# Mutations in a minibinder against GarA

The target is the glycogen accumulation regulator GarA.

Target sequence: MILKLTPLIKGSGPSILLQRPIYLVGRHRECDLRLDLPKISRRHCCLALAYDRLFIRDLGSRNGVRVNGRDVAETQLFRGDEIAIGPLIFRVEEEIPRGASPSPASASRRTSASPQGADEPPEIDLVPLDDV

Starting binder: NEEDEEGLSPRDRRIRRLVRRIVREMKPKYGISDKQAKRVERRLFNRAKREGVEAYAIAMLYALEIILEVKEEDAQ

This is the structural model for those sequences.
Amino acid sequence: MILKLTPLIKGSGPSILLQRPIYLVGRHRECDLRLDLPKISRRHCCLALAYDRLFIRDLGSRNGVRVNGRDVAETQLFRGDEIAIGPLIFRVEEEIPRGASPSPASASRRTSASPQGADEPPEIDLVPLDDV
Amino acid sequence: NEEDEEGLSPRDRRIRRLVRRIVREMKPKYGISDKQAKRVERRLFNRAKREGVEAYAIAMLYALEIILEVKEEDAQ
């Protein structure tokens, strides 16, 4: 089973596949998941994934981490949970499994199905917000 | 291997092995020295033993926090 974080705020970026065992999450460029927004701390939180169990820990962020509307220091996350990392809100979802996924032949015509999920930086790493 | 550690319970031996594996994995990813890794390992083991942490994911969360603390201390 592969879990993903699906942004719930329109325009927040693509879903994030959780394929690494540990993510440092924050605004700092050295974070494994970079969320470059002012209300996100440089080192905001971390995510750890083992088998099918996902955990989140707040690293003393200014705006905190919430799970299903409650501030948390550290908790397990389950499919369907909504997490807020500062101003961003995600839902923990299971990646659409291969049962509904296209065959390799069908997937060849979807450019979004190329290997972008492995390396593509999230759109939320938008350093140059156009200032007006 | 650490199977001859006198005075450690079977649980604490499992925790010691877990901690060593995690630190070895995370050492190159977060760029810590051998000395830093030993400090991280000791702190993580003591914390995991105290709190009864045997879950790999939870131990990784604590490991990352400790790594960041150790790097900050040495940068001072």

All structures and binding outcomes here are predictions from a computed model, not measurements.

## Leu61 to Val and Leu68 to Phe

Taken as a pair, Leu61 to Val and Leu68 to Phe are predicted to disfavor binding. Both sit on the binder's third helix and stay hydrophobic, one shrinking and the other becoming aromatic. Neither the start nor this variant docks reliably, so there are no contacts to apportion the blame. The start remains the running best.

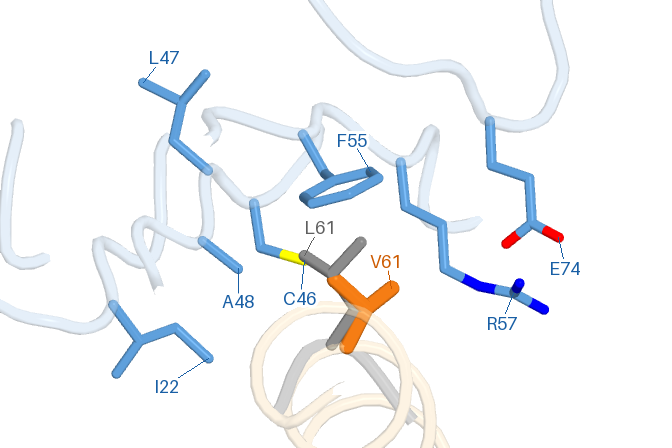
Binder Leu61 to Val near target Cys46, Ala48 and Phe55, with the old side chain gray, the new one orange and the target's residues blue. Here and below, any dashes link polar atoms that lie close in one sampled model; the text counts only contacts that most of the models share.

## Tyr56 to Leu and Leu61 to Trp

The computed effect of Tyr56 to Leu with Leu61 to Trp, judged against the running best, is a reduction in binding. The binder's third helix loses one aromatic side chain and gains a larger one further along. With the pose still uncertain, the cause stays open, and neither mutation is kept.

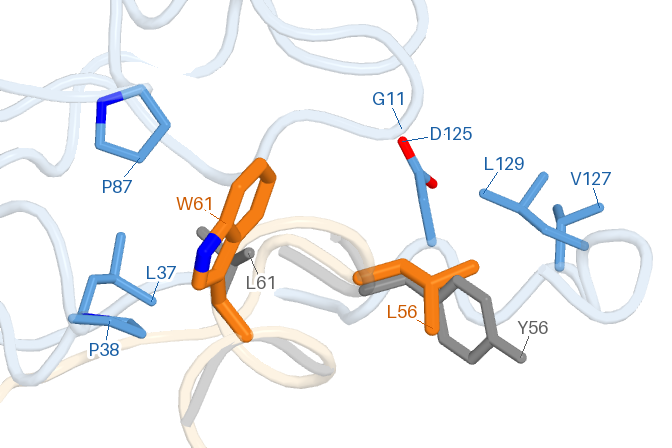
Binder Tyr56 to Leu and Leu61 to Trp, with the old binder overlaid on the new pose, near target Leu37, Pro38 and Val127.

## Leu64 to Val

In terms of binding the target, Leu64 to Val is expected to make the binder inferior to the running best. Valine has a shorter reach than leucine and is less comfortable in a helix. Either could matter on the third helix, though there is no dependable pose to check against. Leucine stays.

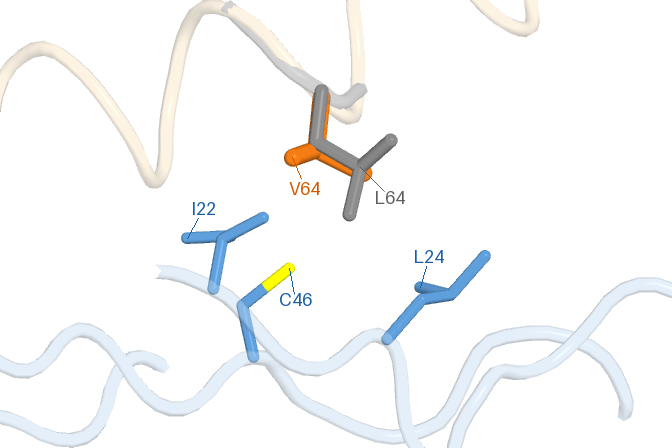
Binder Leu64 to Val, with the old binder overlaid on the new pose, beside target Ile22, Leu24 and Cys46.

## Ile58 to Thr

The model estimates that Ile58 to Thr diminishes binding. Threonine keeps the branched shape at this third-helix position but is smaller and more polar. Lost hydrophobic surface is a plausible cause, although neither design is placed firmly enough to show it. The mutation is dropped.

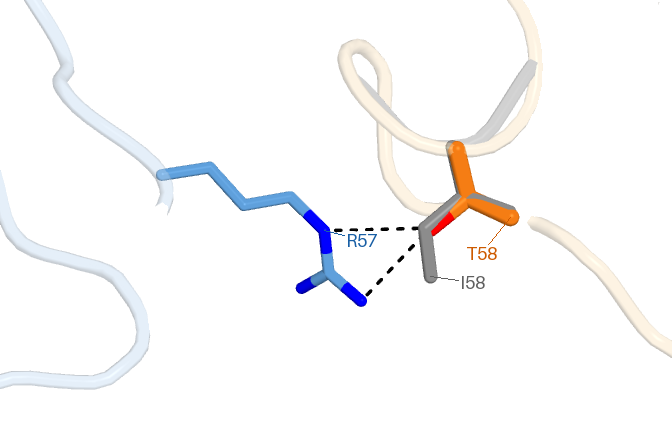
Binder Ile58 to Thr, with the old binder overlaid on the new pose, near target Arg57.

## Arg47 to Gln

Predicted engagement of the target by the Arg47 to Gln variant is essentially unchanged. Removing this positive charge from the binder's second helix leaves the docking as uncertain as before, and the start remains the running best.

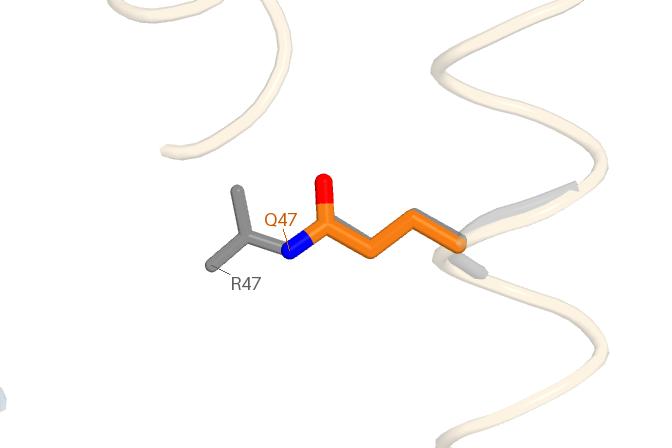
Binder Arg47 to Gln, with the old binder overlaid on the new pose and no target residue close enough to draw.

## Leu61 to Gln

Taken on its own, Leu61 to Gln appears to disfavor binding in the model. A polar amide replaces a hydrocarbon of similar size, which suggests that binder position 61 prefers to be nonpolar. No trustworthy pose backs that reading, and leucine is retained.

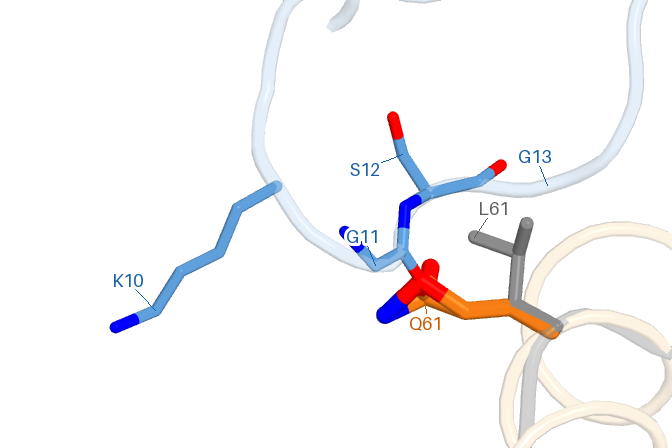
Binder Leu61 to Gln, with the old binder overlaid on the new pose, near target Lys10 through Gly13.

## Glu41 to Gln

The predicted effect of Glu41 to Gln on binding, judged against the running best, is an improvement. The complex now has a well-defined pose, yet Gln41, on the binder's second helix, makes no consistent contact with the target. The contacts therefore don't explain the gain, and removing the charge may act indirectly. This variant becomes the running best.

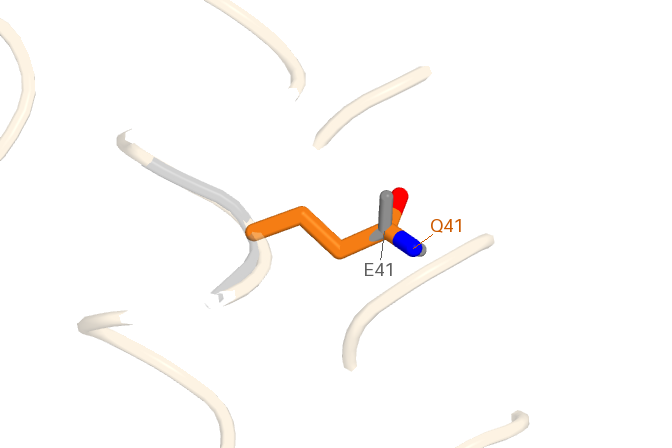
Binder Glu41 to Gln, with the old binder overlaid on the new pose and no target residue within drawing range.

## Leu61 to Arg

Leu61 to Arg leaves the binder inferior to the running best in predicted binding. The leucine lies against the target's strands, touching Cys46, Leu47, Ala48, Phe55, Arg57 and Glu74. With arginine, the model can no longer place the binder reliably.

Burying a charge on this largely nonpolar patch is probably costly, even with target Glu74 nearby. A snug hydrophobic site would also fit the losses with glutamine, valine and tryptophan, though the last two came with other mutations. Leucine stays.

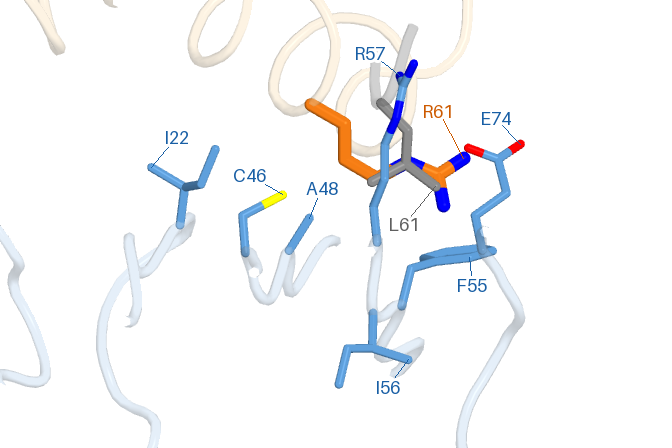
Binder Leu61 to Arg among target Cys46, Ala48, Phe55, Arg57 and Glu74.

## Ala55 to Asn and Glu72 to Asp

The model estimates that Ala55 to Asn with Glu72 to Asp boosts binding greatly. On the binder's third helix, Glu72 only grazes target Arg43, whereas the shorter Asp72 forms a salt bridge with it. In the binder's loop, position 55 trades a glancing contact with target Arg53 for one with target Phe55. The pose also moves, bringing binder Tyr30 against target Asp32 and taking binder Tyr62 off target Glu74.

The salt bridge is a tempting explanation, but neither mutation is tested alone. Both are carried into the new running best.

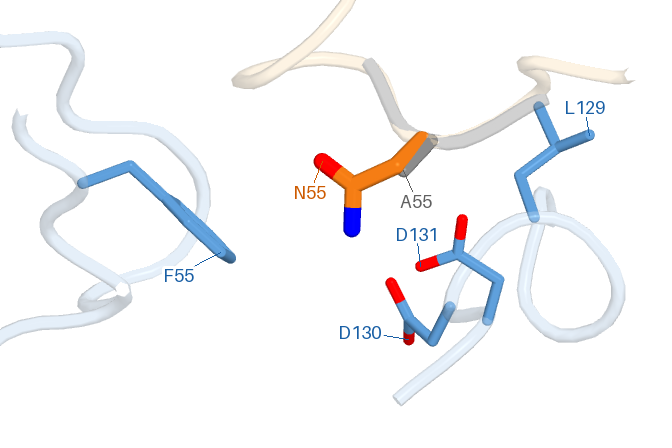
Binder Ala55 to Asn, with the old binder overlaid on the new pose, near target Phe55 and Leu129.

## Tyr62 to Arg

Modelled engagement of the target strengthens with Tyr62 to Arg. The tyrosine, on the third helix, rests against target Arg57. The arginine stays near that like charge but also forms a salt bridge with target Glu74, and the attraction presumably outweighs the repulsion. Binder Asn55 also settles onto target Phe55. This variant takes over as the running best.

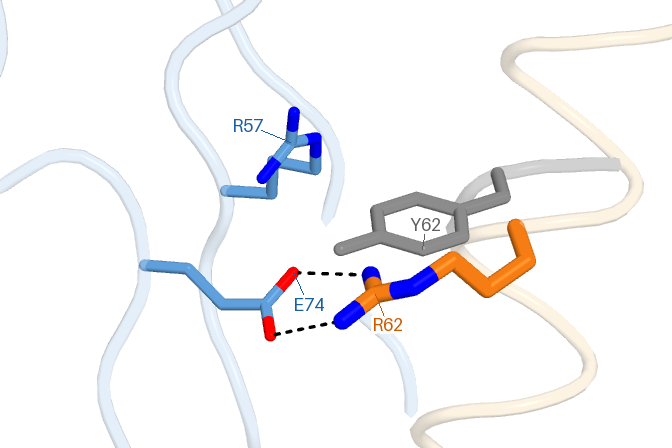
Binder Tyr62 to Arg beside target Arg57 and Glu74.

## Val53 to Trp and Leu64 to Trp

Taken together, Val53 to Trp and Leu64 to Trp are predicted to disfavor binding strongly. Binder Val53 is a loop residue with no lasting target contact, while Leu64 nestles against target Ile22, Leu24 and Cys46. The variant has no reliable pose and is discarded.

If that site is sized for leucine, tryptophan would crowd it and the earlier valine would underfill it. Harm from the loop mutation cannot be excluded, however.

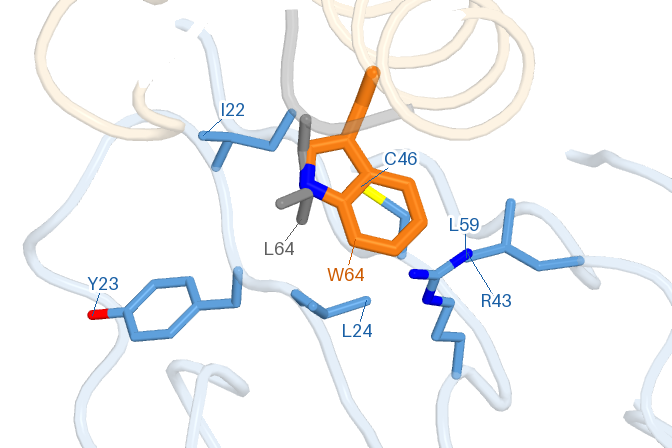
Binder Leu64 to Trp among target Ile22, Leu24, Arg43 and Cys46.

## Leu68 to Gln

Judged against the running best, the computed effect of Leu68 to Gln is a large reduction in binding. This third-helix leucine lies against target Leu24 and Arg43, and with glutamine the docking becomes uncertain. An amide is probably a poor partner for a leucine and the aliphatic stem of an arginine. The running best stands.

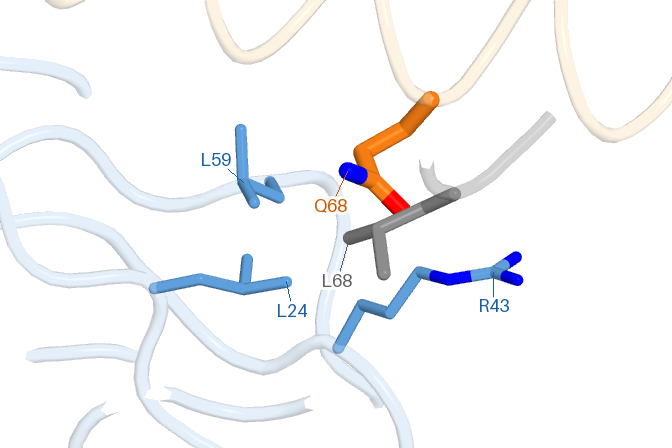
Binder Leu68 to Gln beside target Leu24, Arg43 and Leu59.

## Lys29 to His and Glu54 to Phe

For binding the target, Lys29 to His with Glu54 to Phe is expected to leave the binder on par with the running best. On the first helix, Lys29 forms a salt bridge with target Asp32 but sits close to the positive target Arg20. Histidine packs against both and hydrogen-bonds to Asp32, perhaps an even trade.

In the binder's loop, Glu54 brushes target Leu129, while phenylalanine finds no steady partner. Binder Glu65 gains a contact with target Leu59. Neither mutation is carried forward.

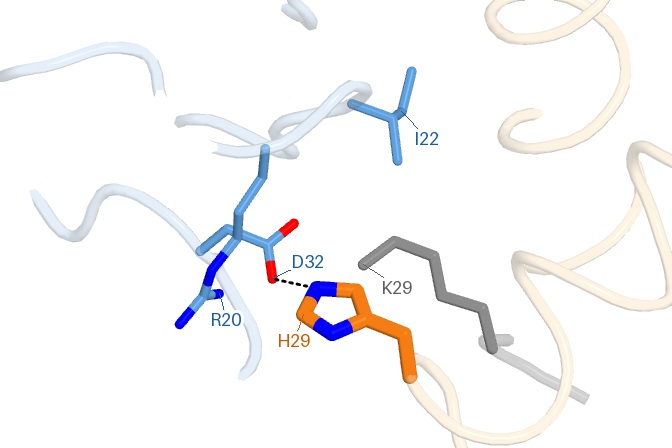
Binder Lys29 to His near target Arg20, Ile22 and Asp32.

## Tyr30 to Ile and Leu68 to Met

The model estimates that Tyr30 to Ile with Leu68 to Met sharply diminishes binding. On the binder's first helix, Tyr30 leans on target Asp32 and hydrogen-bonds to it, a bond that isoleucine's side chain cannot make. Methionine is hydrophobic but more flexible than leucine, and may fit target Leu24 and Arg43 less well. Either change could explain why the variant lacks a convincing pose, and both are dropped.

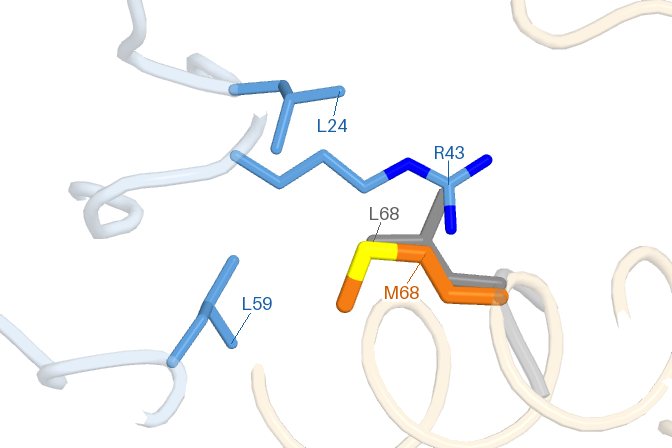
Binder Leu68 to Met, with the variant overlaid on the earlier design's pose, beside target Leu24, Arg43 and Leu59.

## Arg21 to Lys and Met26 to Val

Predicted engagement of the target wanes with Arg21 to Lys and Met26 to Val. From the binder's first helix, Arg21 rests on target Pro121 and Met26 on target Ile22. Neither shorter replacement holds a target contact, which suggests that reach matters. The binder shifts and its Tyr30 meets target Ile22, apparently without making up the loss. The pair is not kept.

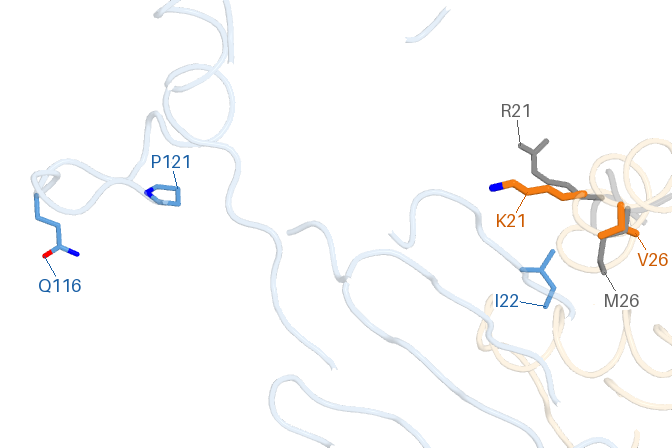
Binder Arg21 to Lys and Met26 to Val near target Ile22, Gln116 and Pro121.

## Leu68 to Lys

On its own, Leu68 to Lys appears to disfavor binding heavily in the model. The leucine's packing against target Leu24 and Arg43 gives way to an ill-defined pose. Lysine would put a positive charge beside that arginine, but neutral glutamine also fares badly, so losing a well-fitted hydrophobic side chain is the likelier common cause. Leucine stays.

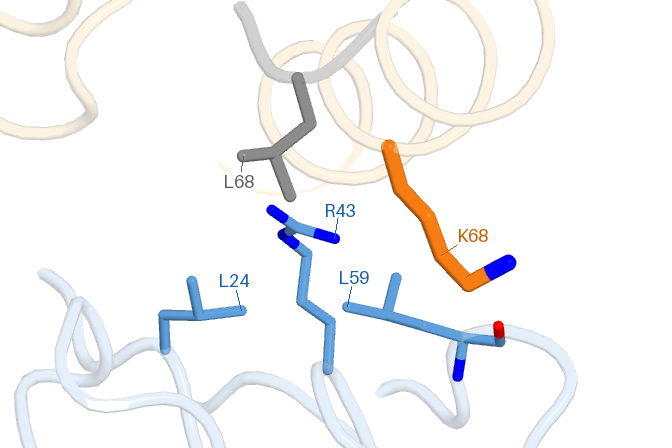
Binder Leu68 to Lys beside target Leu24, Arg43 and Leu59.

## Arg11 to Val

The predicted effect of Arg11 to Val, judged against the running best, is neutral. This first-helix arginine only skims target Val132, and the replacement makes no persistent contact, so there seems little to lose. The mutation is not adopted.

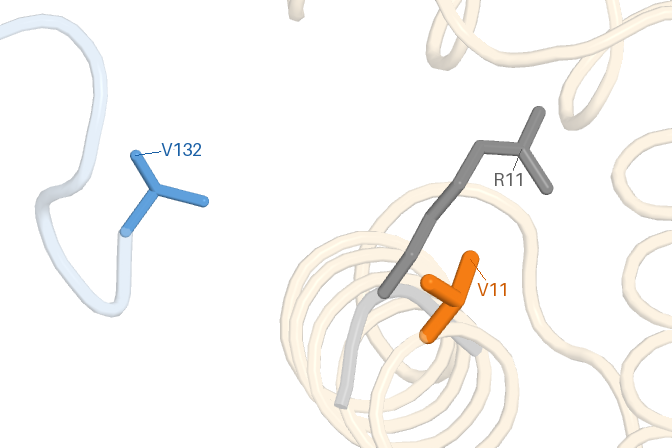
Binder Arg11 to Val near target Val132.

## Glu25 to Leu

In terms of modelled binding, Glu25 to Leu puts the binder level with the running best. Neither side chain steadily touches the target from this first-helix position, so the added hydrophobic surface presumably goes unused. Glutamate is retained.

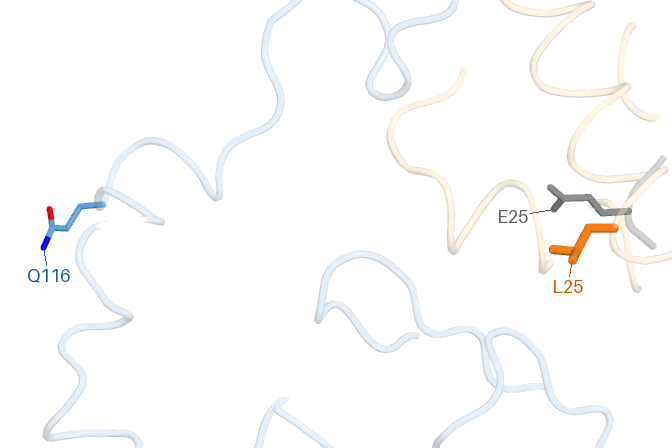
Binder Glu25 to Leu near target Gln116.

## The overall best design

The best design carries Glu41 to Gln, Ala55 to Asn, Tyr62 to Arg and Glu72 to Asp. It is predicted to bind far better than the start, with a confidently modelled interface.

Final binder: NEEDEEGLSPRDRRIRRLVRRIVREMKPKYGISDKQAKRVQRRLFNRAKREGVENYAIAMLRALEIILEVKDEDAQ

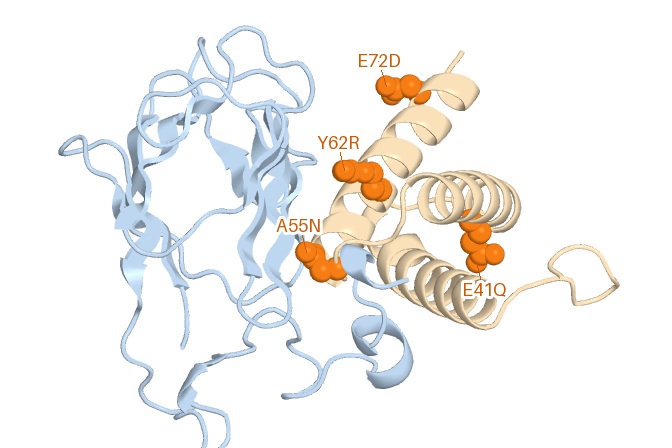
The whole final complex, with the target pale blue, the binder pale orange and the side chains that differ from the start as orange spheres.

## What the predictions favor against GarA

The predictions favor a helix that lays a row of leucines across the target's strands. Binder Leu61 covers target Cys46 through Ala48, Leu64 meets target Ile22, Leu24 and Cys46, and Leu68 meets target Leu24 and Arg43. Every variant that replaces one of them ranks lower. Binder Tyr56, Ala57, Ile58 and Met60 extend this largely nonpolar face, with Asn55 resting on target Phe55.

Around that core, the model favors complementary charges: binder Arg62 with target Glu74, binder Glu65 with target Arg57, and binder Asp72 with target Arg43. From the first helix, Lys29 and Tyr30 offer target Asp32 a positive charge and a hydrogen bond, while binder Leu18, Arg21 and Met26 reach target Ile124, Pro121 and Ile22, respectively. Glutamine is preferred to glutamate at binder position 41, for reasons the contacts don't reveal.

The predictions argue most clearly against polar or charged side chains at binder positions 61 and 68, valine at 64 and threonine at 58. Paired mutations also caution, less conclusively, against aromatic bulk in the leucine row and shorter side chains at binder positions 21, 26 and 30. Hydrophobic replacements at the peripheral positions 11 and 25 bring no predicted gain.